# Redesigning a minibinder for a Geobacteraceae diguanylate cyclase

A lone tryptophan marks one end of the largely helical site on this diguanylate cyclase from Geobacteraceae, addressed here by a 63-residue, two-helix minibinder. All structures and binding outcomes below are computed predictions, without experimental affinity measurements behind them.

Target: MSDRMQALGELPLDRVQLFRNVAPESLQGIIDCCEVREMPAGGILLHPDCENHELFILLSGRLRIHLQDIDSDPVAHLEPGEVAGELSVIDGKPTSAYVIAEEPCRVMVMDQELVWSLATVSHAAACNLLIMLSGKLRRADQTIAEKMLRERSFHCYGTVDALTGMHNRYWLNDTLVRMVTRSTRSGKSLAVMMIDIDSFKEFDDTYGHLSGDRAIHTVAQTLLENLRPTVLAARYGGDEFFVAIPDIGVAKAKEIADRLRQKVAGKQIPNSPSPLPPLTVSIGVAEVAPGQSAEDLIGAADAALYRAKGRGGDSVSD

Starting binder: MKTEDEELEELFEEVEDQFEDFEDDVENLDDGSEDIDEFKKQFEEFKSVVKAFKEFIESQMER

The predicted pose of the binder on its target:
């Protein structure tokens, strides 16, 4: 056995996924051709979108995997005996992720020609590669299923605003993505409104938070009463509301927005012993443009709202 | 008793069946989010890898 086998002496060959059940005589020459590379903590083993012709076997330490952004949360960790780089070695396509040493690591480097040589001479190694791929796919499937179940459970418990009975911001953000996708596929228009109660801070300070809550409730009910039940309406923030209407353009959306504004202005806010003064709203309107994301569309409506407030409020802008 | 070639063929079939299961799961869970889109990309990568590996093994059997 060579210095390479001595480097593996603390990791049994059965712990290396690729080598499980592979006859020792099949491994001898291949392991002797592999180099061992030492990595400091924070060292980057693989960058995404790069050409890679080497498979890496983690001998000691821990690696972490990041898909798009080195500063994002890692999507996976690799323990001793596990491998990196195998997908690009097999299919010849660029790497898809950062692979970073979480702590000092030792890795065995296997050139792609050695990987294919091993798969050719050893049935066990060929099976191990498939089993490794199957395991990675199964973990990805389980991860997506668990994530979606947690989000659906949260969605069920936290999608409605208790004060207004409208949907909340989290439900809206999720639902709007689907609406934008459908608009893009079908070529049909989608228009949105960001609605904000004028001078609400002053109202709340003057009449108290209970009166502020009544005002918010009154505005929300006025909006719901004056929109078709199938229109998406949500409380976006403390005194902000969001409406999304499929199959209309900005001109029609401005007409609807102006009607909503007038209805709110004419609504009396209930209170005891005396009614509260009416409030007005400002409304920013936007229509989805080709290639816009849901986030872009929200931003456009918010920018339009800012312009309406710049005109003195109680107005609609696009 | 199965030959090595038969064992490997069966394993490829199992992985390909797994692809069908994963496609169904992704379709049923698809909400248009970036997270689902990222998993779809990973899935296409795995399919590409398994196809490439199957082609390699088949070329070795012909020689």
């Amino acid at each position: 056995m060579s210095d390479r086998m001595q480097a593996l002496g603390e990791l049994p060959l059965d712990r290396v996924q690729l080598f499980r059940n592979v006859a020792p005589e099949s491994l001898q020459g291949i392991i002797d051709c592999c180099e061992v590379r030492e990595m400091p903590a924070g060292g980057i083993l693989l960058h995404p979108d790069c050409e890679n012709h080497e498979l890496f076997i983690l001998l000691s330490g821990r690696l972490r995997i990041h898909l798009q952004d080195i500063d994002s949360d890692p999507v996976a960790h690799l323990e001793p005996g596990e491998v990196a780089g195998e997908l690009s070695v097999i299919d010849g396509k660029p790497t898809s992720a950062y692979v970073i040493a979480e702590e000092p690591c030792r890795v065995m480097v296997m050139d792609q020609e050695l990987v294919w040589s091993l798969a050719t001479v050893s049935h066990a190694a060929a099976c191990n590669l498939l089993i490794m791929l199957s395991g990675k796919l199964r973990r990805a499937d389980q991860t997506i299923a668990e994530k979606m179940l947690r989000e659906r459970s949260f969605h069920c418990y936290g999608t409605v605003d208790a004060l207004t009975g409208m949907h909340n911001r989290y439900w809206l953000n999720d639902t709007l993505v689907r609406m934008v996708t459908r608009s893009t596929r079908s070529g049909k228009s989608l228009a949105v409104m960001m609605i904000d109660i004028d001078s609400f801070k002053e109202f709340d300070d003057t009449y108290g938070h209970l009166s502020g809550d009544r005002a918010i409730h009154t505005v929300a009910q006025t909006l719901l009463e004056n929109l078709r039940p199938t229109v998406l309406a949500a409380r976006y923030g403390g005194d902000e509301f969001f409406v999304a209407i499929p199959d209309i353009g900005v001109a029609k959306a401005k007409e609807i927005a102006d009607r909503l504004r007038q209805k709110v202005a004419g609504k009396q806010i209930p209170n005891s012993p005396s009614p509260l003064p009416p409030l007005t709203v400002s409304i920013g309107v936007a229509e989805v443009a080709p290639g816009q994301s849901a986030e872009d569309l929200i931003g456009a409506a918010d920018a339009a709202l800012y312009r309406a407030k710049g005109r003195g409020g109680d107005s609609v802008s696009d | 008793m199965k030959t090595e070639d038969e064992e490997l063929e069966e394993l490829f079939e199992e992985v390909e069946d797994q692809f069908e299961d994963f496609e169904d799961d992704v379709e049923n869970l698809d909400d248009g989010s970036e997270d689902i889109d990222e998993f779809k990309k990973q899935f296409e990568e795995f399919k590409s890898v398994v196809k490439a590996f199957k082609e390699f093994i088949e070329s070795q059997m012909e020689r």

The target's Trp116 adjoins a helix running from His123 to Met148, which both binder helices contact. Replacements are always in the binder, and the residues they touch are the target's. Each variant is compared with the parent sequence, the best design up to that point.

## Phenylalanine 22 to tyrosine, aspartate 31 to tyrosine, valine 49 to leucine, phenylalanine 56 to histidine

Phe22 touches Leu137, Ala140 and Asp141; Asp31 touches Met148; Val49 sits among Leu87, Ile90, Asp91 and Leu133; Phe56 meets Trp116. The variant ranks lower. The pose shifts and Tyr31 loses steady contact, while the other three keep their partners, leaving no clear culprit.

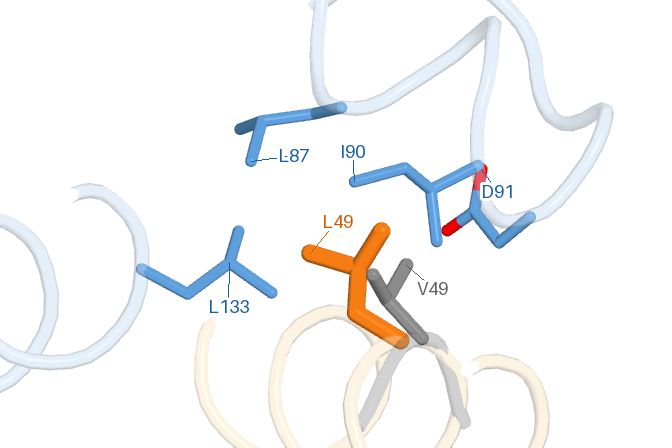
Valine 49 to leucine near Leu87, Ile90 and Leu133, with the old side chain gray, the new one orange and target residues blue. These views use one predicted model apiece and draw its polar contacts as dashes; only those that persist from model to model count as bonds in the text.

## Glutamine 60 to histidine

Gln60 only grazes Thr120. Predicted binding is essentially unchanged, and the parent stays. Histidine is equally peripheral, which probably explains the indifference.

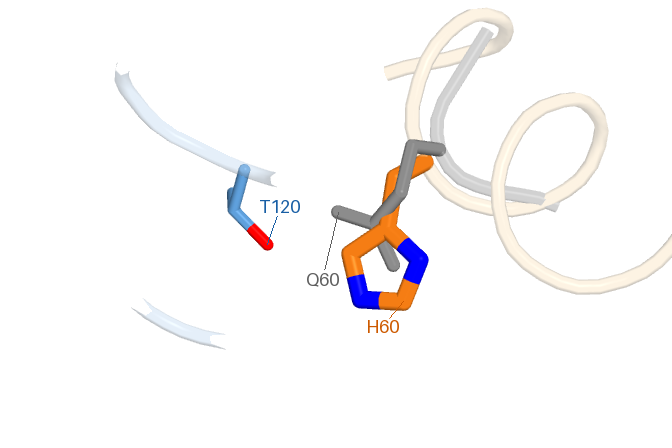
Glutamine 60 to histidine beside Thr120.

## Glutamate 45 to aspartate, alanine 52 to leucine

Glu45 rests on Leu87 and hydrogen-bonds to Ser96, while Ala52 fits against Ile90 and Asp91. The pair is predicted to be damaging. Asp45 loses the hydrogen bond, and Leu52 loses Ile90. Shorter reach at 45 or excess bulk at 52 could be responsible.

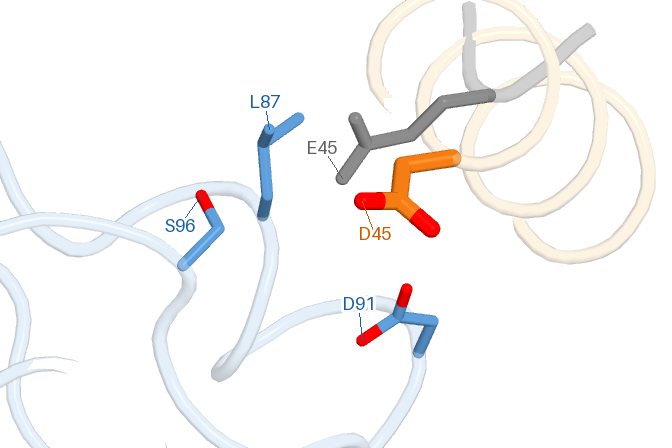
Glutamate 45 to aspartate near Leu87, Asp91 and Ser96.

## Glutamate 14 to glutamine, glutamine 18 to phenylalanine

Glu14 has no steady partner, and Gln18 hydrogen-bonds to Ser134. Predicted binding is improved, and both replacements carry forward. Gln14 reaches Pro246, while Phe18 trades hydrogen bonding for contact with Leu137 and Arg138. Covering more nonpolar surface may help, though neither replacement is isolated.

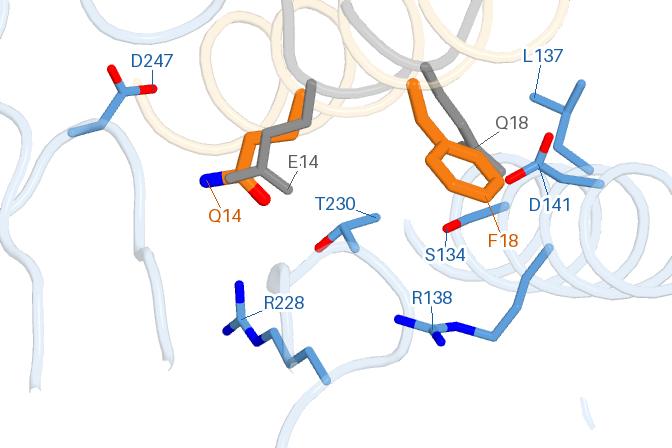
Glutamine 18 to phenylalanine and glutamate 14 to glutamine, with Ser134, Leu137, Arg138 and Arg228.

## Phenylalanine 18 to leucine

Phe18 lies against Leu137 and Arg138. This variant ranks higher and becomes the parent sequence. Leucine keeps both partners and adds Ser134, suggesting that a compact side chain fits against the target helix better than a ring.

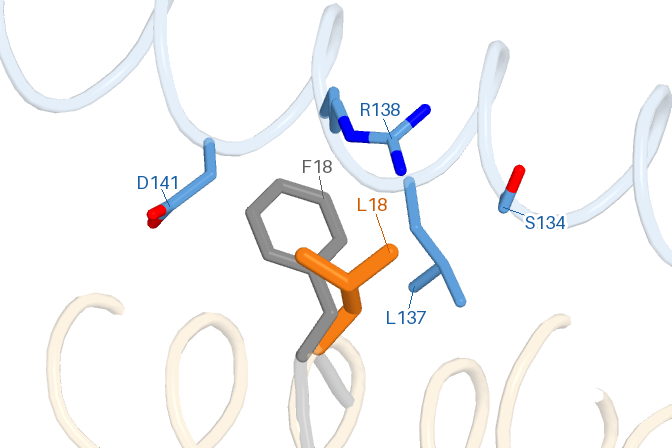
Phenylalanine 18 to leucine among Ser134, Leu137 and Arg138.

## Glutamate 4 to leucine, leucine 8 to phenylalanine, glutamate 45 to proline, arginine 63 to lysine

Glu4 engages His123, Leu8 covers Ala126, Cys127 and Leu130, Glu45 bonds to Ser96, and Arg63 brushes Thr120. Predicted binding is sharply reduced. No reliable pose emerges, so the cause is uncertain. Proline, lacking a backbone NH, may disrupt the second helix, and Phe8 may crowd the interface.

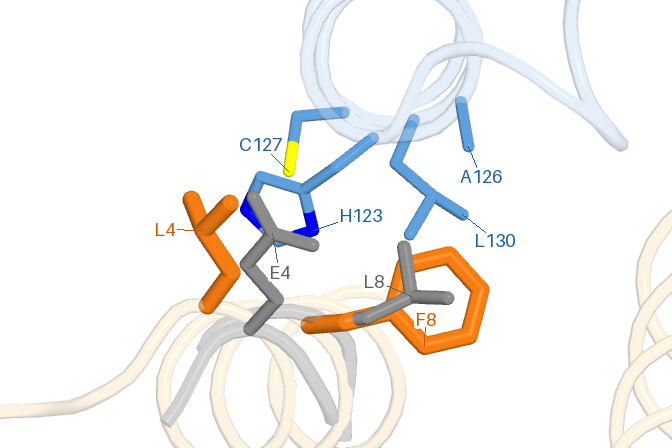
Leucine 8 to phenylalanine and glutamate 4 to leucine, overlaid on the parent pose near His123, Ala126 and Leu130.

## Leucine 18 to aspartate

Leu18 contacts Ser134, Leu137 and Arg138. Aspartate is predicted to be tolerated, ranking about level, so leucine stays. Asp18 hydrogen-bonds to Ser134 and forms a salt bridge with Arg138, which plausibly offsets the lost hydrophobic surface.

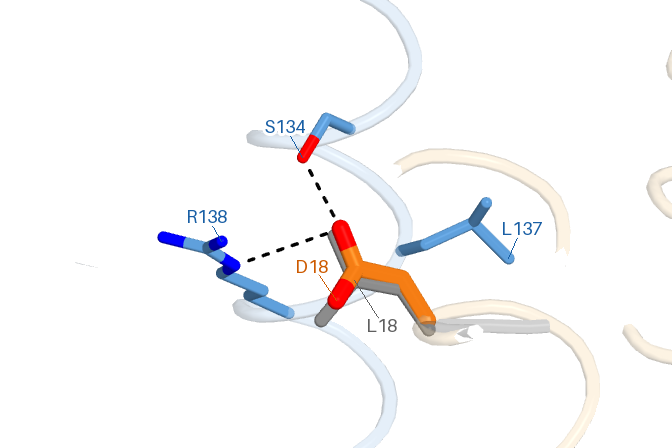
Leucine 18 to aspartate beside Ser134, Leu137 and Arg138.

## Aspartate 35 to glutamate, glutamate 45 to arginine, phenylalanine 46 to leucine, glutamine 60 to proline

Asp35 pairs with Lys147, Glu45 bonds to Ser96, and Gln60 bonds to the Thr120 backbone in this parent. Phe46 spans Leu133, Lys136, Leu137 and Ala140. The variant ranks far lower. Glu35 keeps its salt bridge and Arg45 gains one with Asp91, but Leu46 loses Leu133 and Ala140, and Pro60 loses contact. Thinner central packing or a distorted helix end may outweigh the new charge pair.

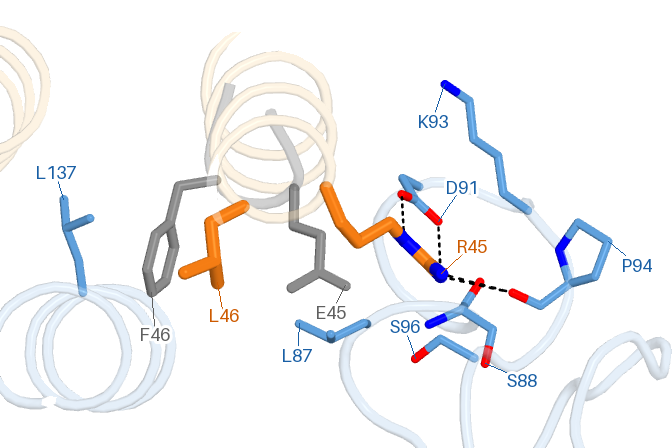
Glutamate 45 to arginine and phenylalanine 46 to leucine, with Leu87, Asp91, Ser96 and Leu137.

## Valine 49 to tryptophan

Val49 nestles among Leu87, Ile90, Asp91 and Leu133. Predicted binding is reduced. Tryptophan keeps the hydrophobic partners but loses Asp91, and the binder's Phe53 comes off Ile90. The pocket seems too tight for added bulk, consistent with the earlier Leu49 variant.

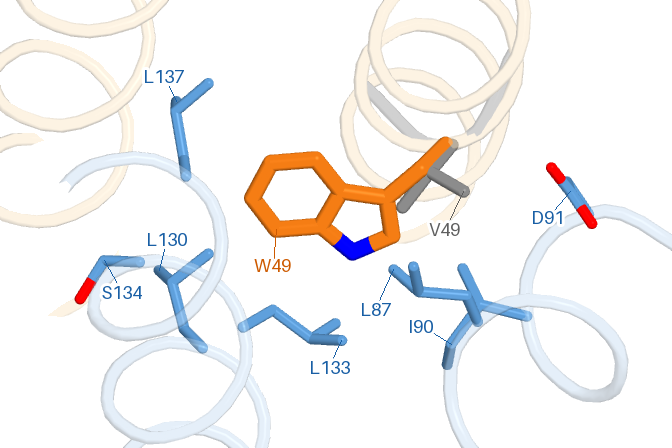
Valine 49 to tryptophan among Leu87, Ile90, Asp91 and Leu133.

## Leucine 18 to tryptophan, phenylalanine 39 to methionine, glutamate 45 to isoleucine, alanine 52 to threonine

Leu18 touches Ser134, Leu137 and Arg138, while Phe39 covers Thr143 and Ile144. Glu45 bonds to Ser96, and Ala52 meets Ile90 and Asp91. Together the replacements are predicted to be severely damaging. Trp18 loses Ser134, Met39 trades Thr143 for Lys147, Ile45 cannot form the hydrogen bond, and Thr52 loses Asp91. Several losses probably accumulate.

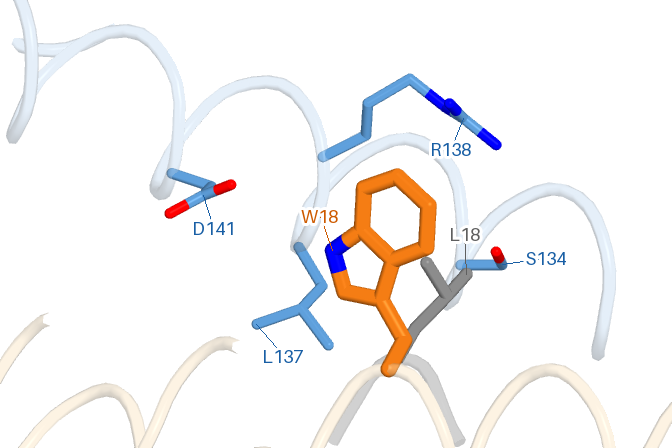
Leucine 18 to tryptophan near Ser134, Leu137 and Arg138.

## Phenylalanine 19 to glycine, serine 48 to threonine

Phe19 leans on Leu137, and Ser48 hydrogen-bonds to Asp91 while touching Lys93. This variant ranks lower. Gly19 scarcely reaches Leu137, and Thr48 keeps the bond but loses Lys93. Glycine's poor helix-forming tendency may contribute.

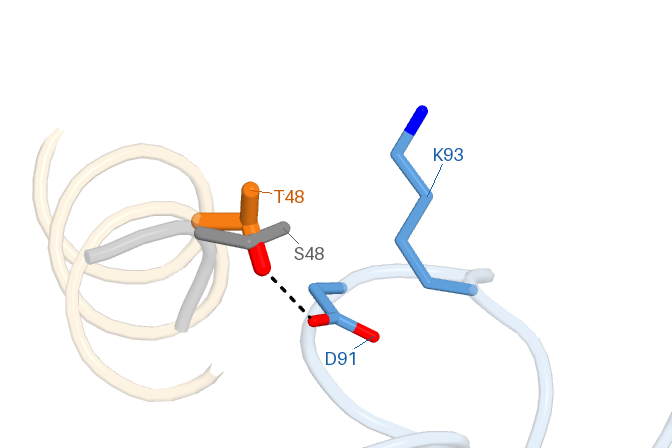
Serine 48 to threonine beside Asp91 and Lys93.

## Asparagine 28 to alanine, lysine 41 to glutamate, glutamate 45 to aspartate, glutamine 60 to asparagine

Asn28 skims Met148, Lys41 pairs with the target's Asp49, and Glu45 and Gln60 bond to Ser96 and Thr120 respectively. Predicted binding is greatly reduced. Ala28 remains marginal, while the salt bridge and both hydrogen bonds disappear. Charge reversal at 41 and shortening at 45 are plausible causes.

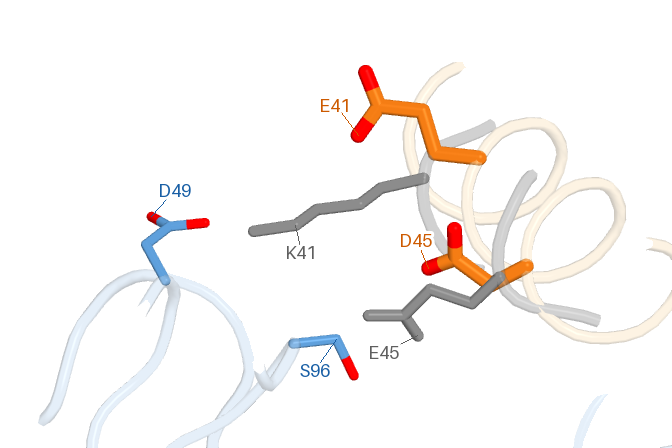
Glutamate 45 to aspartate and lysine 41 to glutamate, with the target's Asp49 and Ser96.

## Phenylalanine 22 to leucine, aspartate 25 to serine

Phe22 covers Leu137, Ala140, Asp141 and Ile144. Asp25 touches Ile144 and sits near the like-charged Asp141. The pair ranks far lower. Ser25 gains a hydrogen bond to Asp141, but Leu22 keeps only Leu137, and the binder's Leu8, Val15 and Leu18 each lose a contact. Shrinking both neighbors together may unseat the first helix.

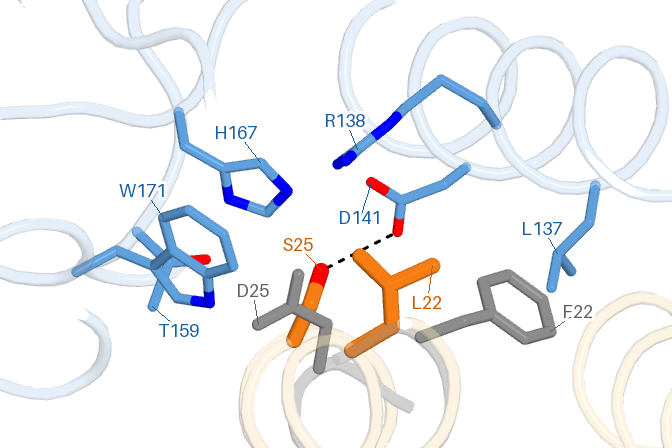
Phenylalanine 22 to leucine and aspartate 25 to serine near Leu137, Arg138 and Asp141.

## Leucine 11 to phenylalanine

Leu11 fits against Cys127, Leu130 and Ile131. This single replacement is predicted to be severely damaging. The model finds no dependable pose, perhaps because the rigid ring cannot fit this hydrophobic patch as leucine does.

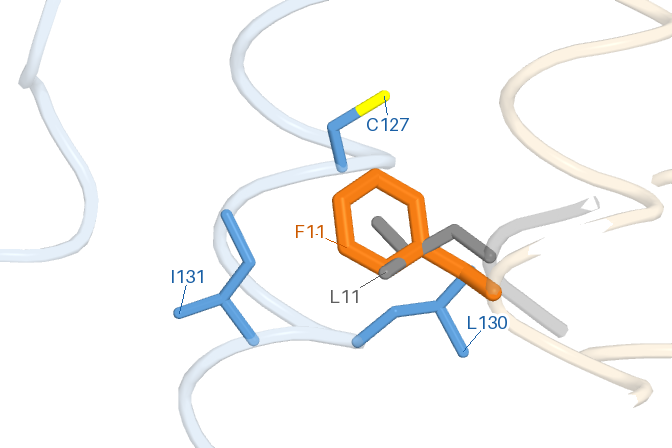
Leucine 11 to phenylalanine, overlaid on the parent pose near Cys127, Leu130 and Ile131.

## Phenylalanine 19 to leucine, phenylalanine 22 to leucine, aspartate 24 to phenylalanine, isoleucine 57 to valine

Phe19 and Phe22 share Leu137, with Phe22 extending to Ala140, Asp141 and Ile144. Asp24 and Ile57 have no steady partners. Predicted binding is improved, and all four enter the parent sequence. Leu19 only grazes Leu137, Leu22 holds Ala140 and Asp141, and Phe24 and Val57 stay off the target. These contacts do not explain the gain. Leu22 is evidently acceptable in this context, which retains Asp25.

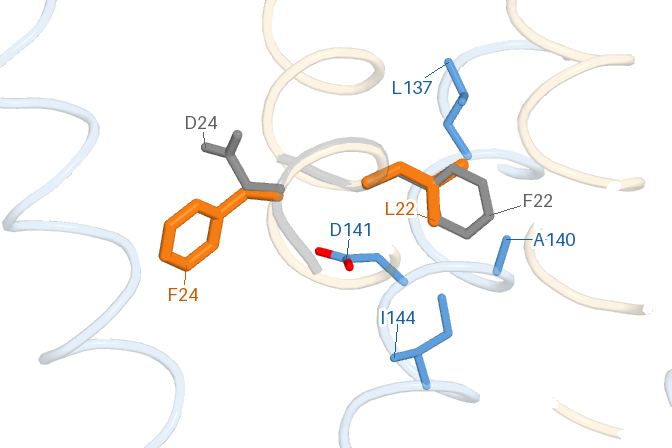
Phenylalanine 22 to leucine and aspartate 24 to phenylalanine, with Leu137, Ala140, Asp141 and Ile144.

## Leucine 11 to arginine, phenylalanine 46 to leucine

Leu11 meets Cys127, Leu130 and Ile131, while Phe46 spans Leu87, Leu133, Lys136, Leu137 and Ala140. The variant ranks lower. Arg11 retains only Cys127, and Leu46 again loses Leu133 and Ala140. Either loss of hydrophobic packing could account for this.

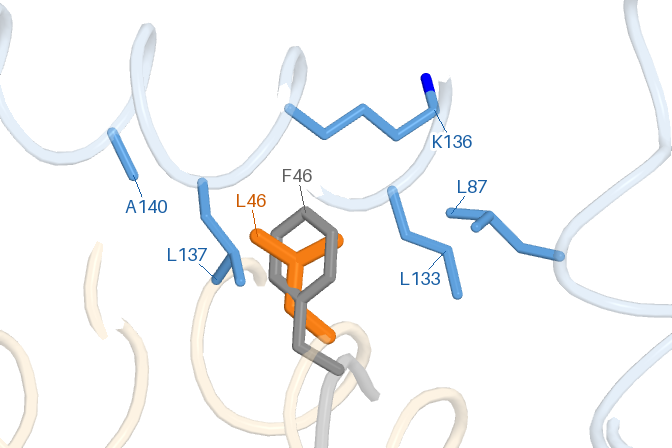
Phenylalanine 46 to leucine among Leu87, Leu133, Leu137 and Ala140.

## Glutamine 60 to lysine

Gln60 now just brushes Ala119 and Thr120. Predicted binding is about unchanged, and glutamine stays. Lysine hydrogen-bonds to the Thr120 backbone, but such a bond at the interface edge probably adds little.

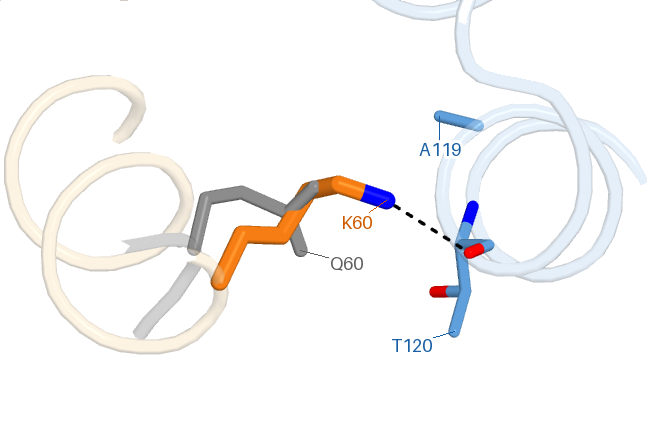
Glutamine 60 to lysine beside Ala119 and Thr120.

## What the target wants from a binder

The best design carries Gln14, Leu18, Leu19, Leu22, Phe24 and Val57. It ranks far higher than the start, with a confidently predicted interface.

Final binder: MKTEDEELEELFEQVEDLLEDLEFDVENLDDGSEDIDEFKKQFEEFKSVVKAFKEFVESQMER

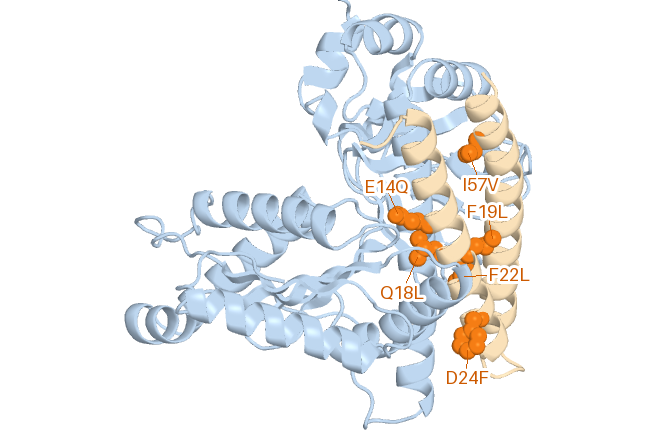
The final complex, with the target pale blue, the binder pale orange and replaced side chains as orange spheres.

The predictions favor a closely fitted hydrophobic core. On the binder's first helix, Leu8, Leu11, Phe12 and Val15 surround the target's Leu130, with leucine clearly preferred to phenylalanine at 11. Position 18 suits leucine, or aspartate paired with Arg138. On the second helix, the favored pattern is a broad Phe46 across Leu133 and Leu137, with small Val49 and Ala52 against Ile90. Phe39, Phe53 and Phe56 extend this surface from Ile144 to Trp116.

Around the core, the best design keeps Asp35 paired with Lys147, Ser48 bonded to Asp91, and Glu45 bonded to Ser96. Every variant replacing Glu45 ranks lower, although each also carries other replacements. Position 60 accepts glutamine, histidine or lysine.

The predictions argue most directly against large aromatics at 11 and 49. From combined replacements, they also suggest avoiding helical proline or glycine, a smaller residue at 46, a larger one at 52, and shrinking 22 and 25 together.